# Mutating a nanobody against an AlpA family regulator

The target is an AlpA family transcriptional regulator from Rhodanobacteraceae.

Target sequence: MQSAPARQPLQWLRLPDLITRRRRSRSATYRDIEDGLFPPPVRLGANSSVWPEFEVDAIDRARLAGASDDDIRALVAQQVQNRKAAA

Starting nanobody, numbered sequentially: QVQLQESGGGLVQAGGSLRLSCTASGRSIRYDDIGWFRQAPGKEREFVATVSWFFGDTDYADSVKGRFTISRDNAKNTVYLQMNSLKPEDTAVYYCAADPGDDDSPYPEYDYWGQGTQVTVSS

Predicted complex (target, then binder):
């Protein structure tokens, strides 16, 4: 599992960015999160939820490479665990 | 394809409390953004409160912050608005509304509305 790029600031995505970029609706994104197929947001505040772009990129690359849903669930679980290590 | 039914409105004295319910039928609203809006006679409909997606984020109009609480019970397919410390200016028809977020538009769009429930706050 790749950690965040060390040479550049983290790039954050908000939900509208994800919907546009991934071509998946808000409700589909919520279902993906609940199903373990997409990472939950990082909460910056009550109405401020963001996703690290490198995590989204990693999922996109895995899908391009033919990853199964179980492969994606494993990737997402590792991404969430990596967030704890970064704290 | 979702039908929303508000209940719990009525007449209450200033300083009193009411709890509104919005129950959905036809499908689950688990992933919908749900809002409460109100409209007093002769005025435009105004936002009151919203509860959204996975973490249950809430937002409130400034005029109701600290007095109103929105909550969600997905098992009952129901959203509540607890209204405390009611004032005569809270008198309005209260509507619940659902944004299913099922297209790829990045912006919320409340497509489904209940019929409304009257709240009257007497002084």
């Amino acid at each position: 599992m790749q950690s965040a790029p060390a040479r550049q600031p983290l790039q954050w995505l908000r939900l509208p960015d994800l919907i546009t970029r991934r071509r998946r609706s808000r409700s589909a994104t919520y279902r993906d999160i609940e199903d373990g197929l997409f990472p939950p947001p990082v909460r910056l505040g009550a109405n401020s939820s963001v996703w690290p772009e490198f995590e989204v990129d990693a999922i996109d690359r895995a899908r391009l490479a033919g990853a199964s849903d179980d492969d994606i669930r494993a990737l997402v679980a590792q991404q969430v665990q990596n967030r704890k290590a970064a704290a | 394809q979702v039908q929303l039914q508000e209940s719990g409105g009525g007449l209450v004295q200033a300083g009193g409390s009411l709890r509104l319910s919005c129950t959905a039928s036809g499908r689950s609203i688990r992933y919908d953004d749900i809002g409460w809006f109100r409209q007093a006679p002769g005025k435009e409909r105004e936002f009151v409160a919203t509860v959204s997606w996975f973490f249950g984020d809430t937002d409130y109009a400034d005029s109701v912050k600290g007095r109103f609480t929105i909550s969600r019970d997905n098992a009952k397919n129901t959203v509540y608005l607890q209204m405390n410390s009611l004032k005569p200016e809270d008198t309005a028809v209260y509507y619940c509304a659902a944004d299913p977020g099922d297209d790829d538009s990045p912006y919320p769009e409340y497509d489904y509305w209940g019929q409304g429930t009257q709240v009257t706050v007497s002084s």

All structures and binding effects here are computed rather than measured, and may be mistaken.

## 1. D104I

Problem: The binder's D104, in CDR3, forms a salt bridge with target R23. Does D104I give better affinity than the starting design, our first template?

Solution: No, predicted affinity is about equal, so the template stays. Isoleucine rests against R23, suggesting that the salt bridge is replaceable.

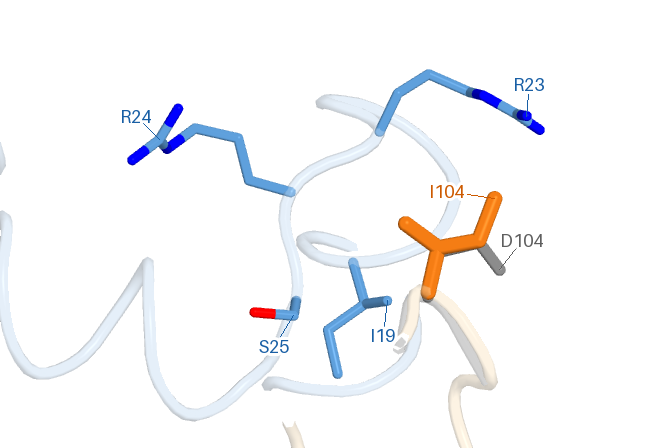
D104I, with the old side chain gray, the new one orange, and target I19, R23, R24 and S25 blue. The close-ups each come from a single predicted structure, whose polar contacts are dashed; the description keeps to bonds found in a majority of the models.

## 2. D104E

Problem: D104E lengthens the same acidic side chain facing target R23. Is it affinity-enhancing, affinity-reducing or affinity-neutral?

Solution: Affinity-neutral in the prediction, and not adopted. Glutamate keeps the salt bridge and adds packing against R23, with no evident benefit.

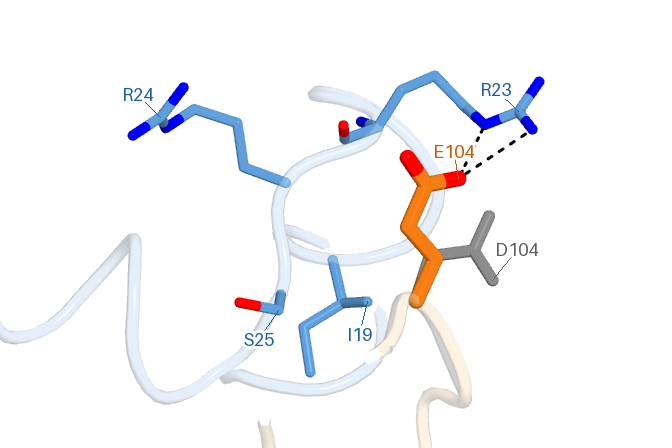
D104E beside target I19, R23, R24 and S25.

## 3. F55L

Problem: In CDR2, F55 lies against target P41 and R43. How does F55L change binding?

Solution: It boosts predicted binding, and this candidate becomes the template. Leucine contacts target Y30 and P41, and its backbone hydrogen-bonds to R43. Target Y30 also gains a hydrogen bond from binder S52 and loses contact with binder W53. The smaller side chain may let the loop settle more favorably.

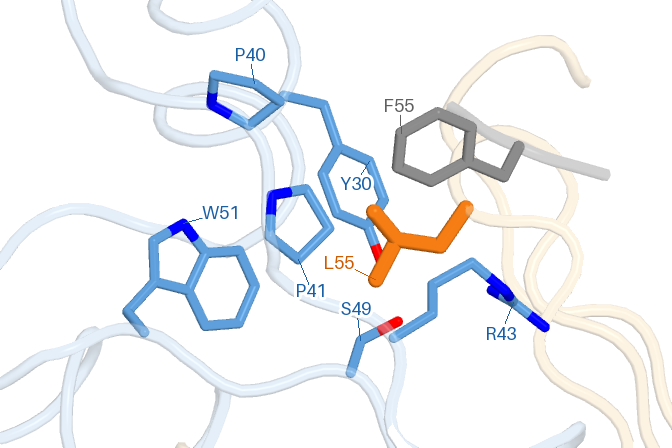
F55L among target Y30, P41, R43 and W51.

## 4. P106Y

Problem: P106 in CDR3 sits against target P16. Does P106Y improve on the template's affinity?

Solution: No, predicted affinity is far poorer, so proline stays. The candidate cannot be placed reliably on the target. Tyrosine may be too bulky, or the loop may need proline's rigidity.

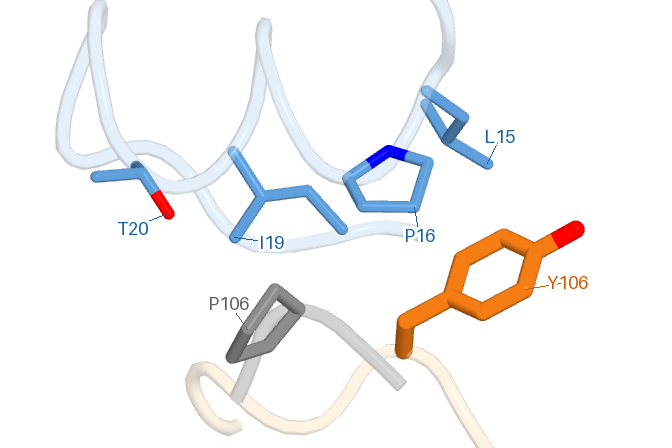
P106Y near target L15, P16, I19 and T20.

## 5. Y107V

Problem: The next binder residue, Y107, only grazes target P16. Does Y107V count as enhancing, reducing or neutral for affinity?

Solution: Neutral, as modelled, and the template is unchanged. Valine makes no consistent contact, so the ring probably contributes little here.

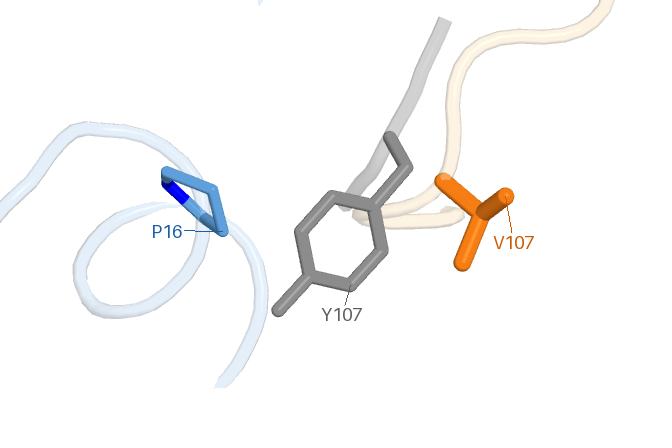
Y107V beside target P16.

## 6. P100L

Problem: P100 in CDR3 brushes target R26 and S27. What does P100L do to binding?

Solution: It severely erodes predicted binding and is dropped. No dependable bound structure emerges. Such light contacts do not explain the loss, though proline may shape the loop.

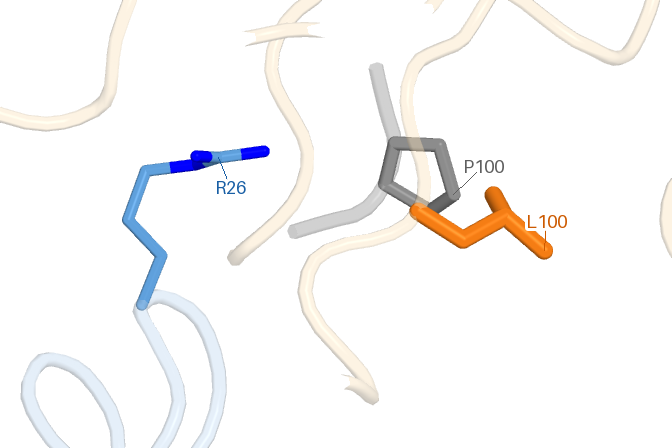
P100L beside target R26.

## 7. D57G

Problem: D57 in CDR2 forms a salt bridge with target R43, touches N47 and hydrogen-bonds to S49. Does D57G give better affinity?

Solution: No, computed affinity is far poorer, and aspartate stays. The binding pose is uncertain, plausibly because glycine removes all those side-chain interactions and loosens the backbone.

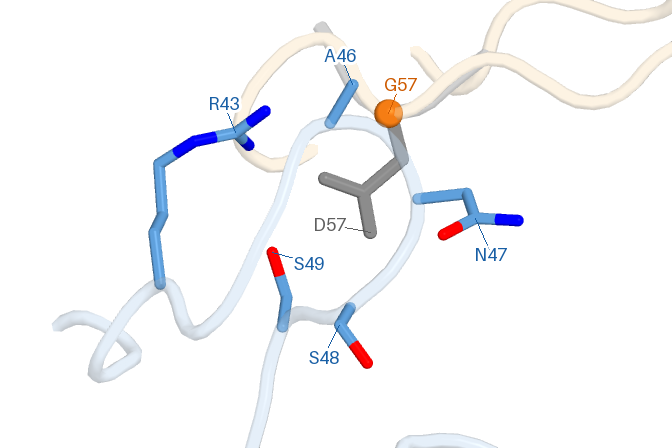
D57G laid onto the template's pose, near target R43, N47 and S49.

## 8. G101L

Problem: The backbone of G101 in CDR3 hydrogen-bonds to target S25, R26 and S27. How would you categorise the effect of G101L on affinity?

Solution: Strongly affinity-reducing in the prediction, so glycine remains. No trustworthy pose results. Backbones this close probably leave no room for leucine.

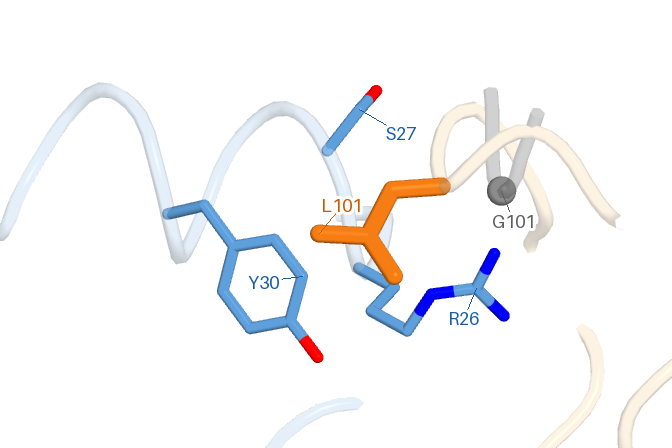
G101L laid onto the template's pose, near target R26, S27 and Y30.

## 9. F54Y

Problem: F54 in CDR2 nestles against target Y30, I33 and E34. How does F54Y alter binding?

Solution: It sharply erodes modelled binding and is discarded. The complex is too uncertain to show why, but the added hydroxyl may be crowded or buried without a partner.

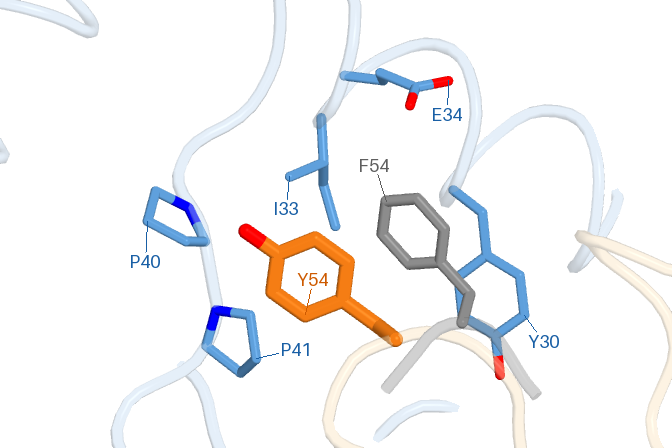
F54Y among target Y30, I33 and E34.

## 10. D57S

Problem: Return to binder D57, which engages target R43, N47 and S49. Does D57S raise affinity?

Solution: No, predicted affinity is much poorer, and the template stands. There is no reliable pose. Serine can form hydrogen bonds, but presumably lacks the reach and charge needed here.

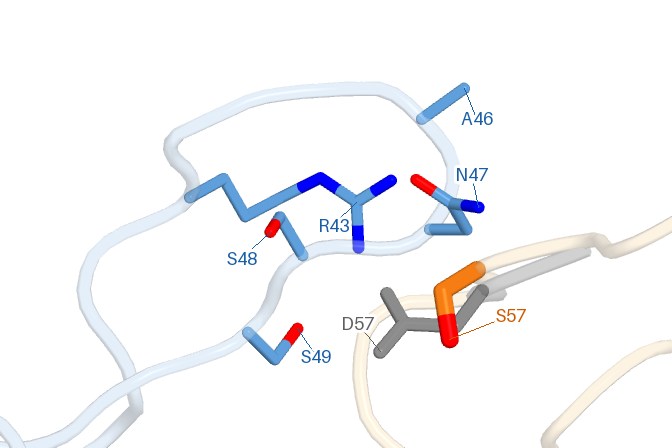
D57S laid onto the template's pose, near target R43, N47 and S49.

## 11. D57N

Problem: D57N keeps roughly the same shape but removes the charge facing target R43. Is it enhancing, reducing or neutral?

Solution: Affinity-reducing, as computed, and not kept. Asparagine still touches target N47 and hydrogen-bonds to R43 and S49, which points to the missing salt bridge as the cost.

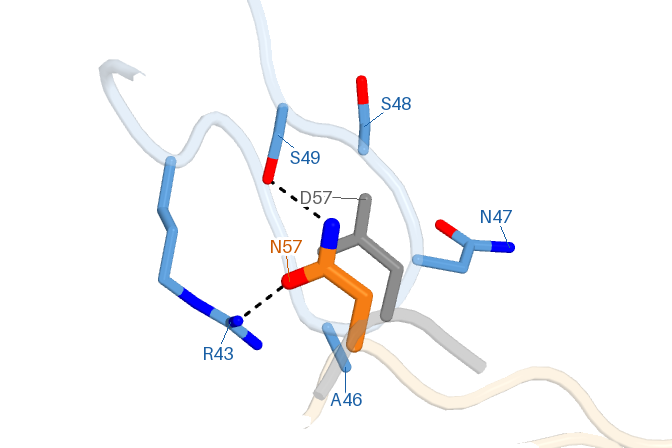
D57N beside target R43, N47 and S49.

## 12. D57L

Problem: D57L puts a branched hydrocarbon where the binder's aspartate meets target R43, N47 and S49. What happens to binding?

Solution: Predicted binding erodes, so aspartate stays. The pose is unresolved, yet the loss is smaller than with glycine or serine. Filling the space may count for something, alongside charge.

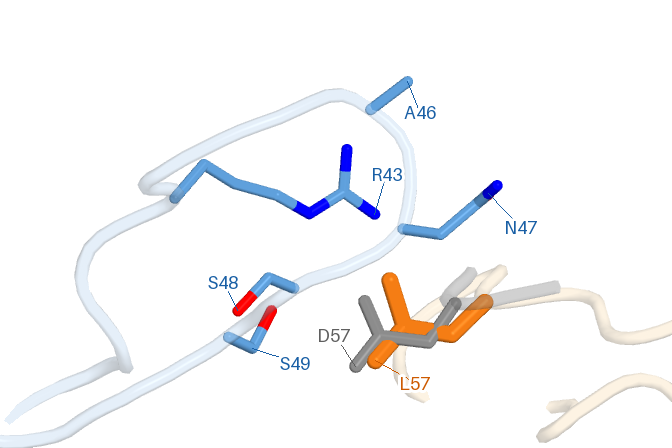
D57L beside target R43, N47 and S49.

## 13. P100R

Problem: Binder P100 has only glancing contact with target R26 and S27. Does P100R give better affinity than the template?

Solution: No, expected affinity is far poorer, and proline is retained. No convincing complex appears. Since leucine also fares badly, losing proline's backbone constraint is a likelier cause than charge repulsion alone.

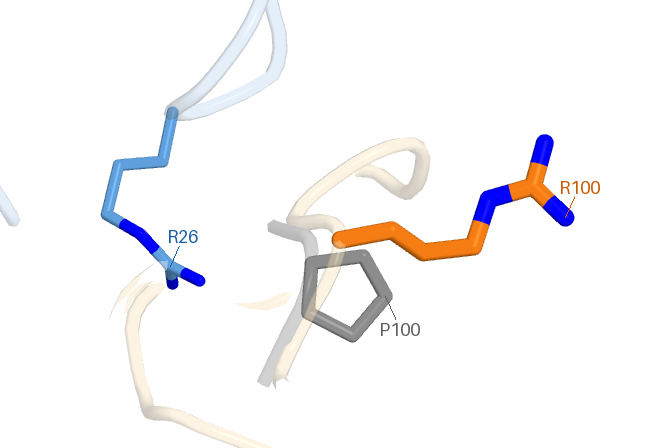
P100R beside target R26.

## 14. Y31S

Problem: In CDR1, Y31 lies along target S27, Y30 and R31 and hydrogen-bonds to E34. Which affinity category fits Y31S?

Solution: Strongly affinity-reducing, by prediction, so tyrosine stays. The binder's placement becomes doubtful. Serine is probably too small to cover this helix or reach E34.

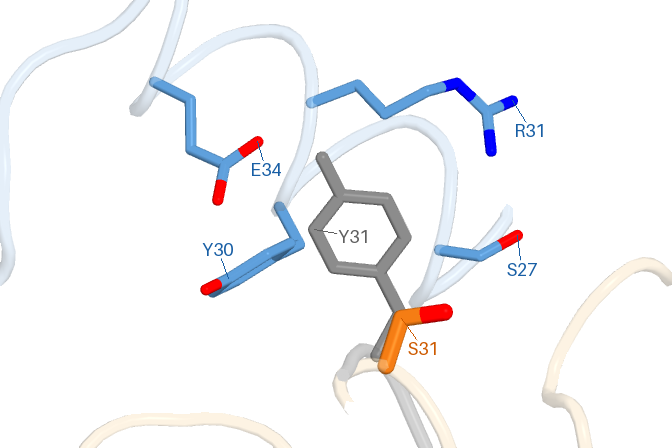
Y31S beside target S27, Y30, R31 and E34.

## 15. D103P

Problem: D103 in CDR3 skims target S25 and R26. How does D103P affect binding?

Solution: It greatly erodes computed binding and is set aside. No clear pose emerges, and the original contacts offer little explanation. Proline may force an unsuitable bend in the loop.

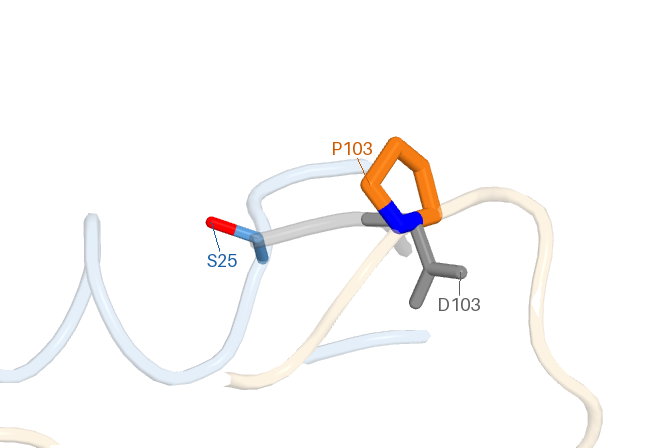
D103P laid onto the template's pose, near target S25.

## 16. D33A

Problem: D33 in CDR1 presses against target R26 and forms a salt bridge with it. Does D33A improve affinity?

Solution: Yes, predicted affinity is better, and the mutation joins F55L in the template. Alanine hardly reaches R26, but the backbone of binder Y31 gains a hydrogen bond to it. Binder D99 also pairs with that arginine, so a second acid may cost more to strip of water than it returns.

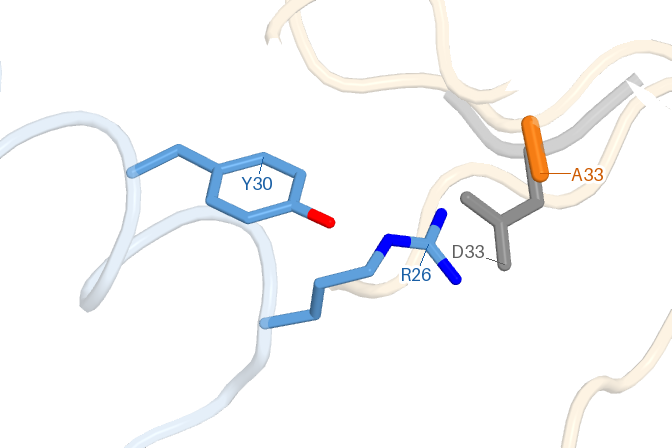
D33A beside target R26 and Y30.

## 17. S52D

Problem: S52 in CDR2 hydrogen-bonds to target Y30. Is S52D affinity-enhancing, affinity-reducing or affinity-neutral?

Solution: Strongly affinity-enhancing in the prediction, and it is adopted. Aspartate keeps the hydrogen bond and adds packing against Y30. Elsewhere, binder Y31 gains packing against target E34, and binder L55 against target W51. A charged acceptor may hold the tyrosine hydroxyl more firmly and help seat both loops.

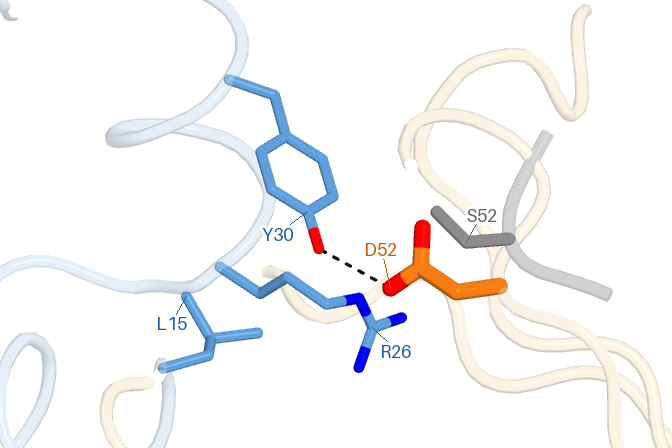
S52D beside target L15, R26 and Y30.

## What this target wants

The best design carries D33A, S52D and F55L, and is predicted to bind far better than the start.

Final sequence: QVQLQESGGGLVQAGGSLRLSCTASGRSIRYDAIGWFRQAPGKEREFVATVDWFLGDTDYADSVKGRFTISRDNAKNTVYLQMNSLKPEDTAVYYCAADPGDDDSPYPEYDYWGQGTQVTVSS

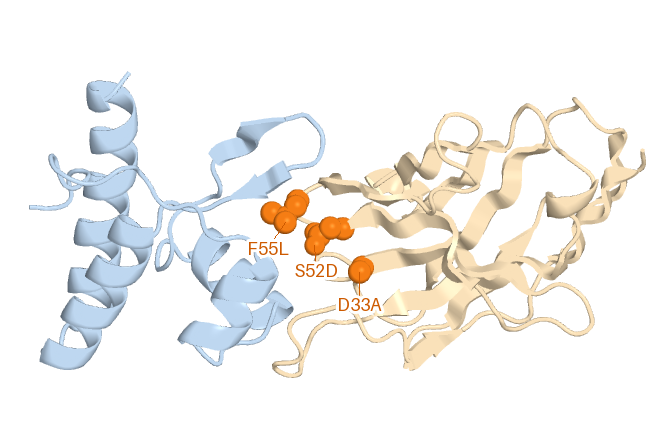
The final complex, with the target pale blue, the binder pale orange and the mutated side chains as orange spheres.

Around target Y30, the predictions favor a binder with tyrosine at 31, aspartate at 52, phenylalanine at 54 and leucine at 55. Facing target R43 and S49, they favor aspartate at binder position 57 over every replacement tried, apparently for both shape and charge.

At target R26, the modelled interface uses a salt bridge from binder D99, never mutated here, and backbone hydrogen bonds from binder G101. Alanine is preferred to another acid at binder position 33, so a salt bridge is not automatically an asset.

The predictions also favor keeping the binder's prolines at 100 and 106, and avoiding bulk at 101, proline at 103, a small residue at 31 and an added hydroxyl at 54. Binder positions 104 and 107 tolerate the mutations tried, without predicted gain.